The target was a BTB domain-containing protein from Armillaria.

Target sequence: MFSLPQDNVGVVDGSDDEHPLVLQGVESADFENILEALVAQQRTATLSQRGWISVLKLTTMWGMHDVRRLAIKELTKLKMPDVDRVVYGKEYAVVDWVISGYWDLANRKNVITTEEVSRLTLPTCRKVWQAQISVSNSQPGGETSSHVLDDMFSSEVDEVYQRGQAFGDEVRSPRPSFIRHVK

Starting minibinder sequence: MSYREELEIMAQDLEEFIVLAERKIKEAKEELKNSEPPDREEIKPKIEMFEFRLYNLKKELEKVKEKLKR

Co-folded model of the target and the binder:
């Protein structure tokens, strides 16, 4: 007869939700990922994109600014897909991802697909489709004008930038924008 | 907004952007016709890019129309 201690709060990876998680949006895997990142401060963490997103979620929620910056640095090195950069940049207030994500979406060869609409929302996709079609009057090489993107998305970029300051992000002068975006 | 209403708006938007892309291709082809040889090498890739995007906009519209048939 095996009886576990009553205060054993270990998560059974059999997918049981028997352990109460008092925090909305926090899964047991989230705790494992943030613990691994904290240990890995002595050496390079080996987390996947999904693992680093878990770290970013918790560190943003809990105000762990130094570990948040580490997660952002590692995710930036991973070169996430353009849709992911927009979605997670907006969700976790990482303004550089929003700028680079919209830039790459507008300038990529393929149009935004209907499958991507659920992640980006239809109003956003309408703007990106419009930017993709406006390219004919742009610079040699066919790039969407930085001013077109600024007109479309500067309000959203400003909102994301402001929210990032609540999470310990640096005040930047000049503020991030499509006009000074480094490709 | 219901799922079906969103699909209907999406189809309408895609149809509008298809018309715009067709116009841009027409304008670029006219520019190509009236241009000198050095400028032609910059215009041709733009036409190819817009034709590729037009093809894919039409493909996405067909996906939406198929979903609306239900």
């Amino acid at each position: 007869m095996f009886s576990l201690p009553q205060d054993n709060v270990g998560v059974v990876d059999g997918s049981d939700d028997e352990h109460p998680l008092v925090l909305q949006g926090v899964e047991s895997a989230d705790f494992e990922n943030i613990l691994e990142a904290l240990v890995a401060q002595q050496r390079t963490a080996t987390l996947s994109q999904r693992g680093w997103i878990s770290v970013l979620k918790l560190t943003t929620m809990w105000g762990m600014h130094d570990v948040r910056r580490l997660a952002i640095k590692e995710l930036t090195k991973l070169k996430m897909p353009d849709v992911d950069r927009v979605v997670y940049g907006k969700e976790y207030a990482v303004v550089d991802w929003v700028i680079s994500g919209y830039w790459d979406l507008a300038n990529r060869k393929n149009v935004i697909t209907t499958e991507e609409v659920s992640r980006l929302t239809l109003p956003t996709c309408r703007k990106v489709w419009q930017a993709q079609i406006s390219v004919s009057n742009s610079q040699p090489g066919g790039e969407t004008s930085s001013h077109v993107l600024d007109d479309m998305f500067s309000s959203e970029v400003d909102e994301v930038y402001q929210r990032g300051q609540a999470f310990g992000d640096e005040v930047r002068s000049p503020r991030p924008s499509f006009i000074r975006h480094v490709k | 907004m219901s799922y079906r209403e969103e699909l209907e708006i999406m189809a309408q938007d895609l149809e509008e952007f298809i018309v715009l892309a067709e116009r841009k291709i027409k304008e670029a082809k006219e520019e190509l016709k009236n241009s000198e040889p050095p400028d032609r090498e910059e215009i041709k890739p733009k036409i190819e890019m817009f034709e590729f995007r037009l093809y894919n906009l039409k493909k996405e519209l067909e996906k939406v129309k198929e979903k609306l048939k239900r």

All structures and binding outcomes described here were computed by a model, and none was measured.

Round 1 introduced L20F/K24Q into the first helix of the starting design, which served as the initial lead. Binder L20 had grazed target I133, and K24 had rested against the same residue. Following L20F/K24Q, the target was predicted to be bound far worse. The variant could not be placed reliably. A bulkier ring or the loss of lysine's long aliphatic stem may have spoiled the fit around I133, but the mutations were not separated.

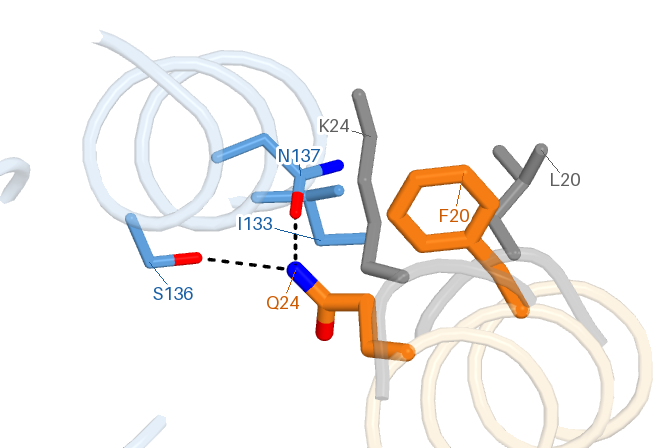
L20F/K24Q near target I133, S136 and N137, with old side chains in gray, new ones in orange and target residues in blue. Only one of the repeated predictions is pictured each time, with dashes for its possible hydrogen bonds; the discussion ignores those that don't recur across predictions.

Round 2 made R53H in the second helix. R53 had hydrogen-bonded to the backbone of target R108, K109 and Q132 and lain against V111. With R53H, the binder was expected to bind much less tightly, and no dependable complex emerged. Histidine, being short and mostly uncharged, probably could not reach the backbone carbonyls available to a long, positive side chain.

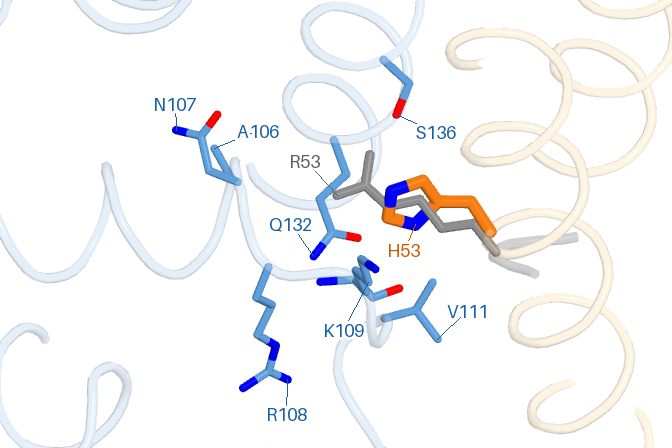
R53H with target R108, K109, V111 and Q132.

Round 3 reversed two charges on the second helix with E60R/K67E. E60 had contacted target T113 and T114, hydrogen-bonding to both the side chain and backbone of T114, despite the like charge of target E115 nearby. K67 had only brushed T114. Compared with the current lead, E60R/K67E produced far looser predicted binding, with no trustworthy placement. Arginine cannot accept hydrogen bonds as a carboxylate does, which may have outweighed any attraction to E115, although K67E could also have contributed.

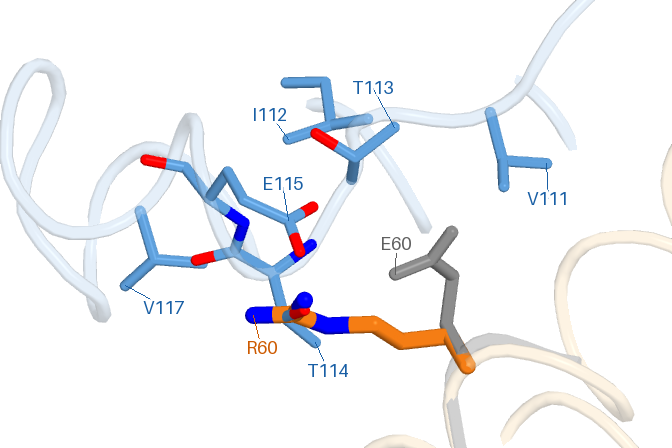
E60R, overlaid on the earlier design's pose, beside target T113, T114 and E115.

Round 4 combined F50G/K63R, both in the second helix. F50 had covered target I133, V135 and S136, and K63 had formed a salt bridge with target E115. The pair was notable because it severely impaired predicted binding. G50 kept only a marginal contact with S136, and R63 made no lasting contact. Binder M10, F52 and E60 also lost their packing against target L122, N110 and T114, respectively. Removing a hydrophobic ring, introducing helix-weakening glycine and losing the salt bridge were all plausible causes.

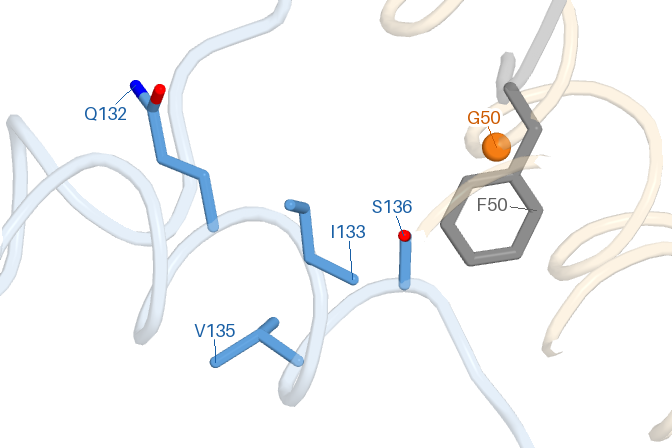
F50G opposite target I133, V135 and S136.

Round 5 placed E6K/A21G in the first helix. E6 had lightly contacted target V117 and L122, while A21 had just reached I133. What happened to predicted binding was that it fell steeply, leaving the binder's position uncertain. Such faint original contacts did not explain the result, though glycine may have destabilized the helix.

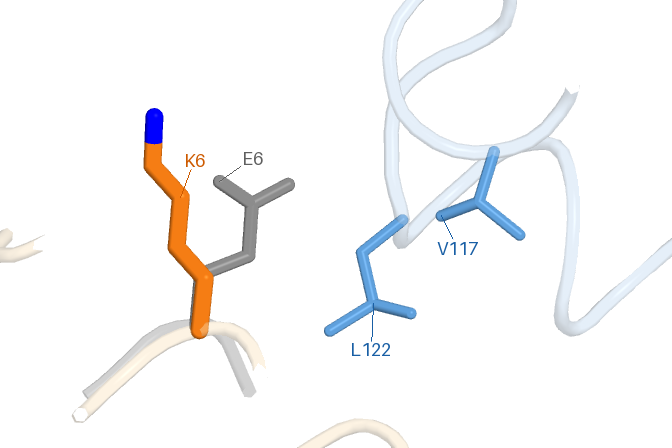
E6K near target V117 and L122.

Round 6 changed a residue on each helix with F17M/L57H. F17 had sat against target R126, W129, Q130 and I133, and L57 against V111. Following F17M/L57H, the target was expected to be bound far worse than by the current lead. No credible binding mode was found. Either exchanging a broad ring for flexible methionine or putting polar histidine beside V111 could have weakened the hydrophobic center of the interface.

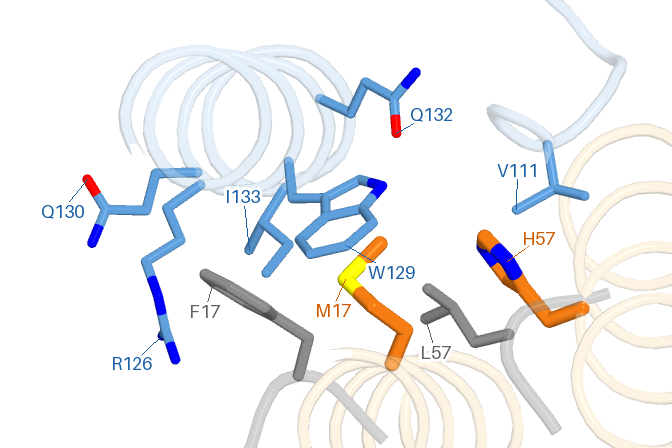
F17M/L57H among target V111, R126, W129, Q130 and I133.

Round 7 made V64M near the end of the second helix, where valine had leaned on target T114. With V64M, the binder was predicted to bind much less tightly, and the model did not settle on a complex. The longer side chain may have crowded T114, but no reliable contacts were available to confirm this.

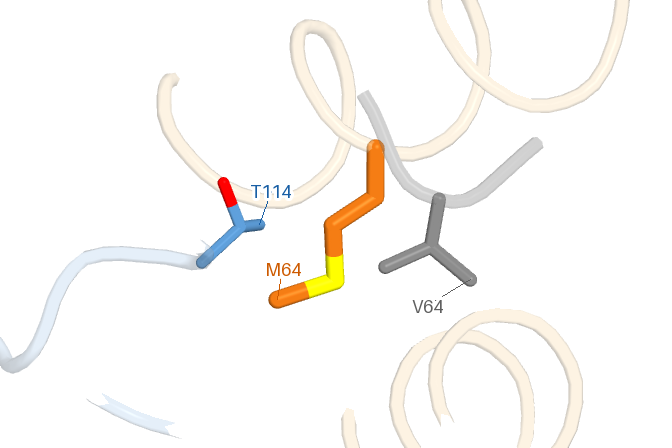
V64M beside target T114.

Round 8 exchanged basic residues on the second helix with K46R/R53K. K46 had skimmed target S136 and Q139, while R53 had contacted V111 and bonded to the backbone of R108, K109 and Q132. Relative to the current lead, K46R/R53K produced tighter predicted binding and was carried forward. K53 retained the V111 contact and the Q132 backbone bond, lost the bonds to R108 and K109, and gained one to S136. R46 touched S136 only lightly. Unlike histidine, lysine preserved length and charge at position 53, and its slimmer tip may have fitted better, but neither mutation could be credited alone.

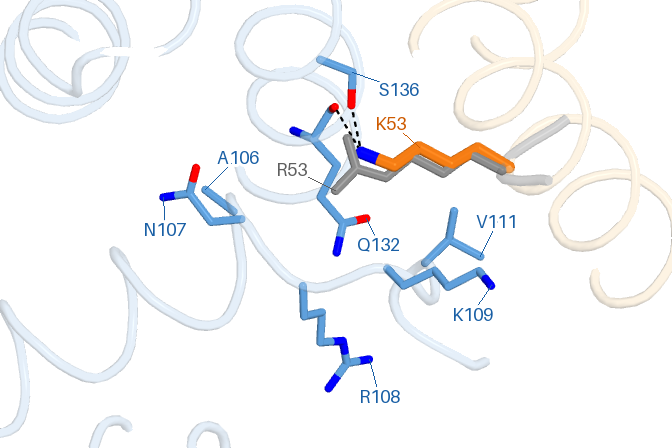
R53K with target R108, K109, V111, Q132 and S136.

Round 9 applied F17K to the new lead, in which F17 had contacted target R126, W129 and Q130. This mutation merited attention because it greatly impaired modelled binding. The binder adopted a different pose, in which K17 had no persistent partner. Lysine probably made a poor substitute for a flat hydrophobic ring beside W129, and its charge may have been repelled by R126.

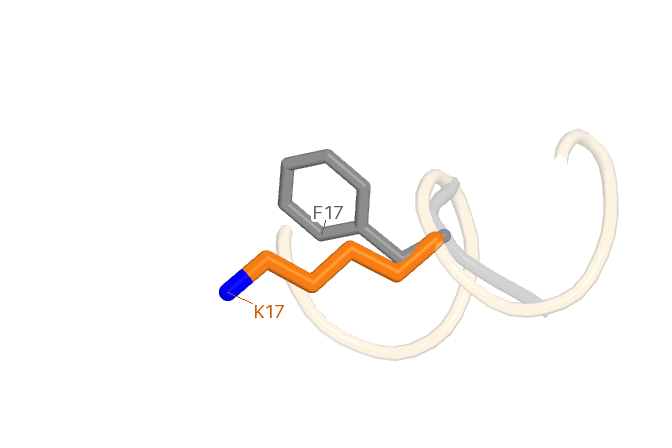
F17K, with the old binder overlaid on the new pose and no target residue close enough to be drawn.

Round 10 tested R46F. In the current lead, R46 had made only glancing contact with target S136. What happened to computed binding was that it dropped sharply. The binder shifted to another pose, with F46 faintly touching target L23 and V26. The small original contact did not account for so large an effect, though this peripheral position may have suited a polar, charged residue better than an exposed ring.

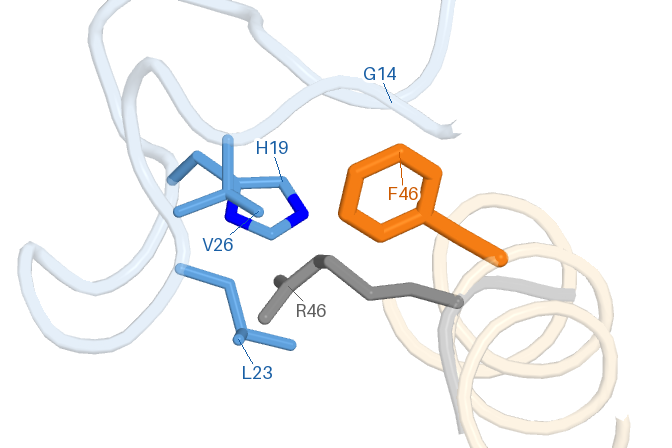
R46F near target L23 and V26, with the old binder overlaid on the new pose.

Round 11 paired R46K/K63R, restoring the original residue at position 46. R46 had lain at the edge of target S136, and K63 had been salt-bridged to E115. Following R46K/K63R, the target was predicted to be bound far worse, and no well-defined complex was obtained. Both mutations conserved charge, suggesting that side-chain shape mattered. K63R had also been part of the large loss in round 4, which cast suspicion on it without isolating its effect.

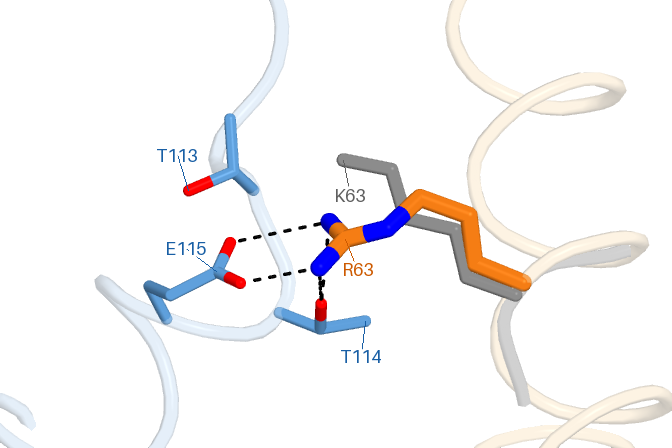
K63R beside target T113, T114 and E115.

Round 12 made M10V in the first helix, where methionine had spanned target T114, V117 and L122. With M10V, the binder was expected to bind less tightly than the current lead. V10 kept only the contact with L122. Valine remained hydrophobic but was apparently too short to fill the space toward T114 and V117.

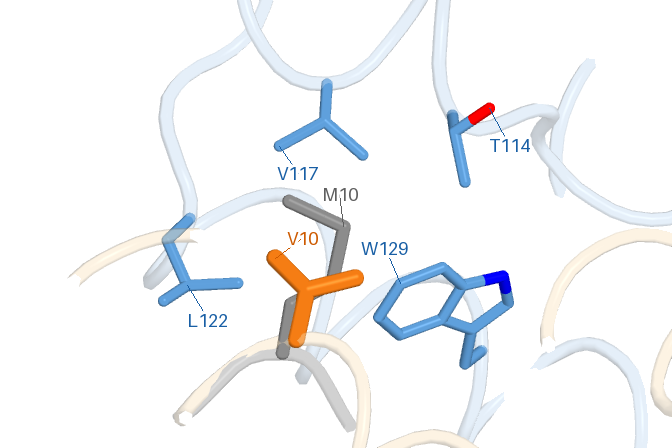
M10V facing target T114, V117, L122 and W129.

Round 13 introduced E6V/F17W. E6 had grazed target L122, and F17 had rested on R126, W129 and Q130. Compared with the current lead, E6V/F17W produced far looser predicted binding. V6 made no consistent contact, and W17 retained R126 and W129 but not Q130. Binder M49 and N56 gained contacts with target K109 and V111, respectively. However, M10 lost L122, E60 lost its packing against T114, and K53 lost its bond to the Q132 backbone. These scattered changes suggested that the larger ring had nudged the helices out of place, although a role for E6V could not be excluded.

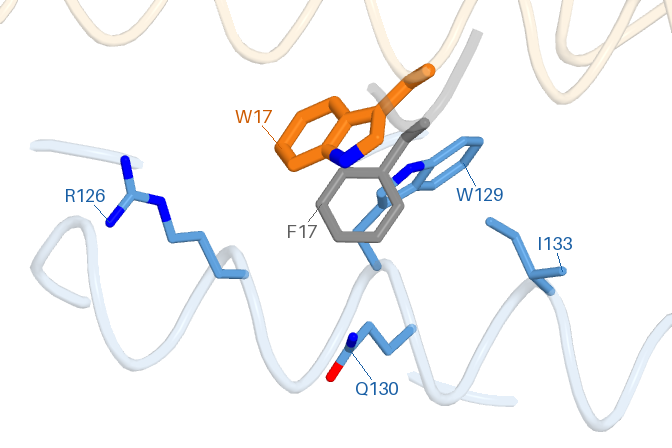
F17W against target R126, W129, Q130 and I133.

Round 14 tested L57Y in the second helix, where leucine had contacted target V111. The mutation was of interest because it strongly impaired predicted binding. Y57 extended to W129 and I133 as well as V111, and binder N56 gained contact with V111, while K53 lost its hydrogen bond to the Q132 backbone. The broader contact may have come at the cost of burying a hydroxyl group without a partner among these hydrophobic side chains.

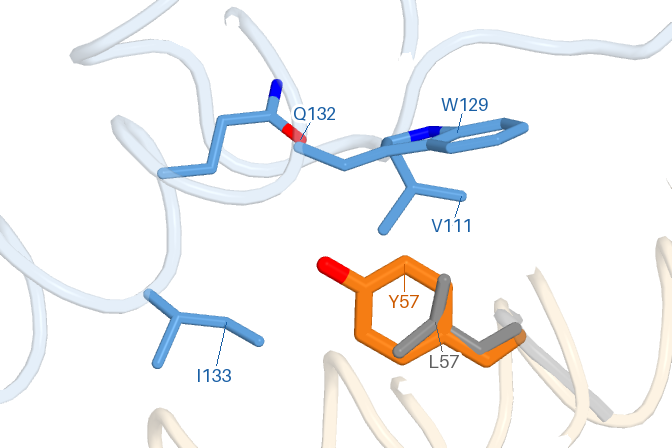
L57Y among target V111, W129, Q132 and I133.

Round 15 made L57F, again replacing the leucine that lay against target V111. What happened to predicted binding was that it rose, and the variant became the current lead. F57 reached V111, W129 and I133, as tyrosine had. K53 again gave up its Q132 backbone bond, but this time it packed against Q132 and bonded to the backbone of R108 and K109. Because phenylalanine differs from tyrosine only in lacking the hydroxyl, the comparison suggested that this pocket welcomed a larger ring provided it was nonpolar.

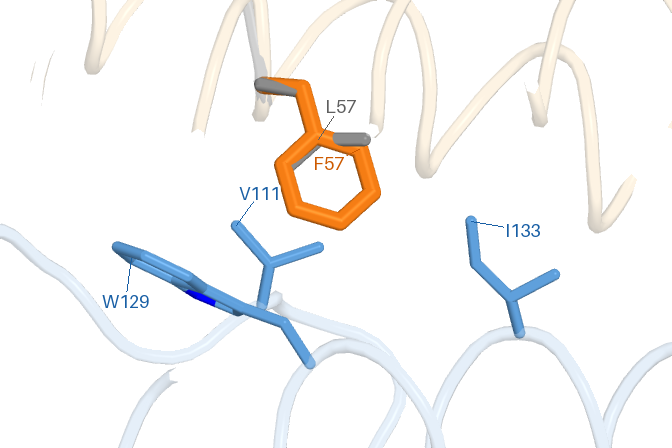
L57F among target V111, W129 and I133.

Round 16 combined E6L/E42Q, removing a negative charge from each helix. E6 had brushed target L122, and E42 had brushed Q139. Following E6L/E42Q, the target was predicted to be bound about as well as by the current lead, which was kept. L6 settled against L122, whereas Q42 made no stable contact. Binder R46 lost contact with target N137, and F57 with I133. The added hydrophobic contact may have been offset by these losses.

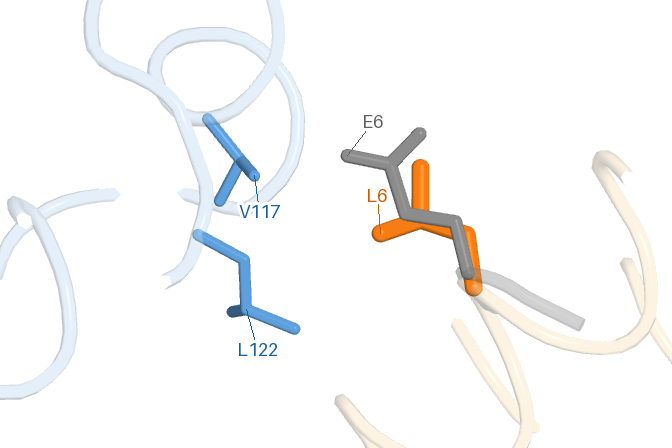
E6L near target V117 and L122.

The best design overall carried K46R/R53K/L57F. It was predicted to bind far better than the starting design, and its interface was modelled with confidence.

Final sequence: MSYREELEIMAQDLEEFIVLAERKIKEAKEELKNSEPPDREEIKPRIEMFEFKLYNFKKELEKVKEKLKR

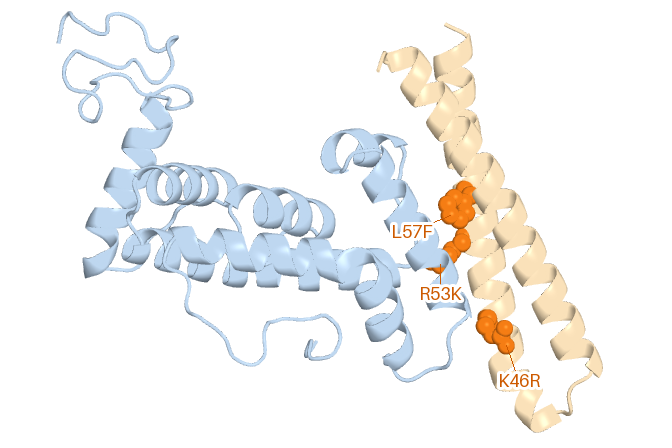
The whole final complex, with the target in pale blue, the binder in pale orange and side chains that differ from the start as orange spheres.

For this target, the predictions favored a hydrophobic center with precisely placed polar groups around it. Binder F17 and F57 both met target W129 and I133, with F57 also covering V111, and they were supported by L14 on W129, L20 on I133 and F50 on I133, S136 and N137. Phenylalanine was the best residue tried at positions 17 and 57. Next to this center, position 10 favored a long hydrophobic side chain reaching T114, V117 and L122, and position 64 favored compact valine against T114.

Among the polar contacts, the preferred design had a long, positive side chain at position 53, where lysine bonded to the backbone of target R108 and K109. It also kept E60 hydrogen-bonded to T114, salt bridges from D13 to target R126 and from K63 to target E115, and R46 beside N137. The importance of D13 was not tested.

Single mutations argued against lysine at position 17, phenylalanine at 46, histidine at 53, tyrosine at 57, valine at 10 and methionine at 64. Glycine within the helices, charge reversal at 60, arginine at 63 and methionine or tryptophan at 17 were also disfavored in the predictions, though only in combination with other mutations.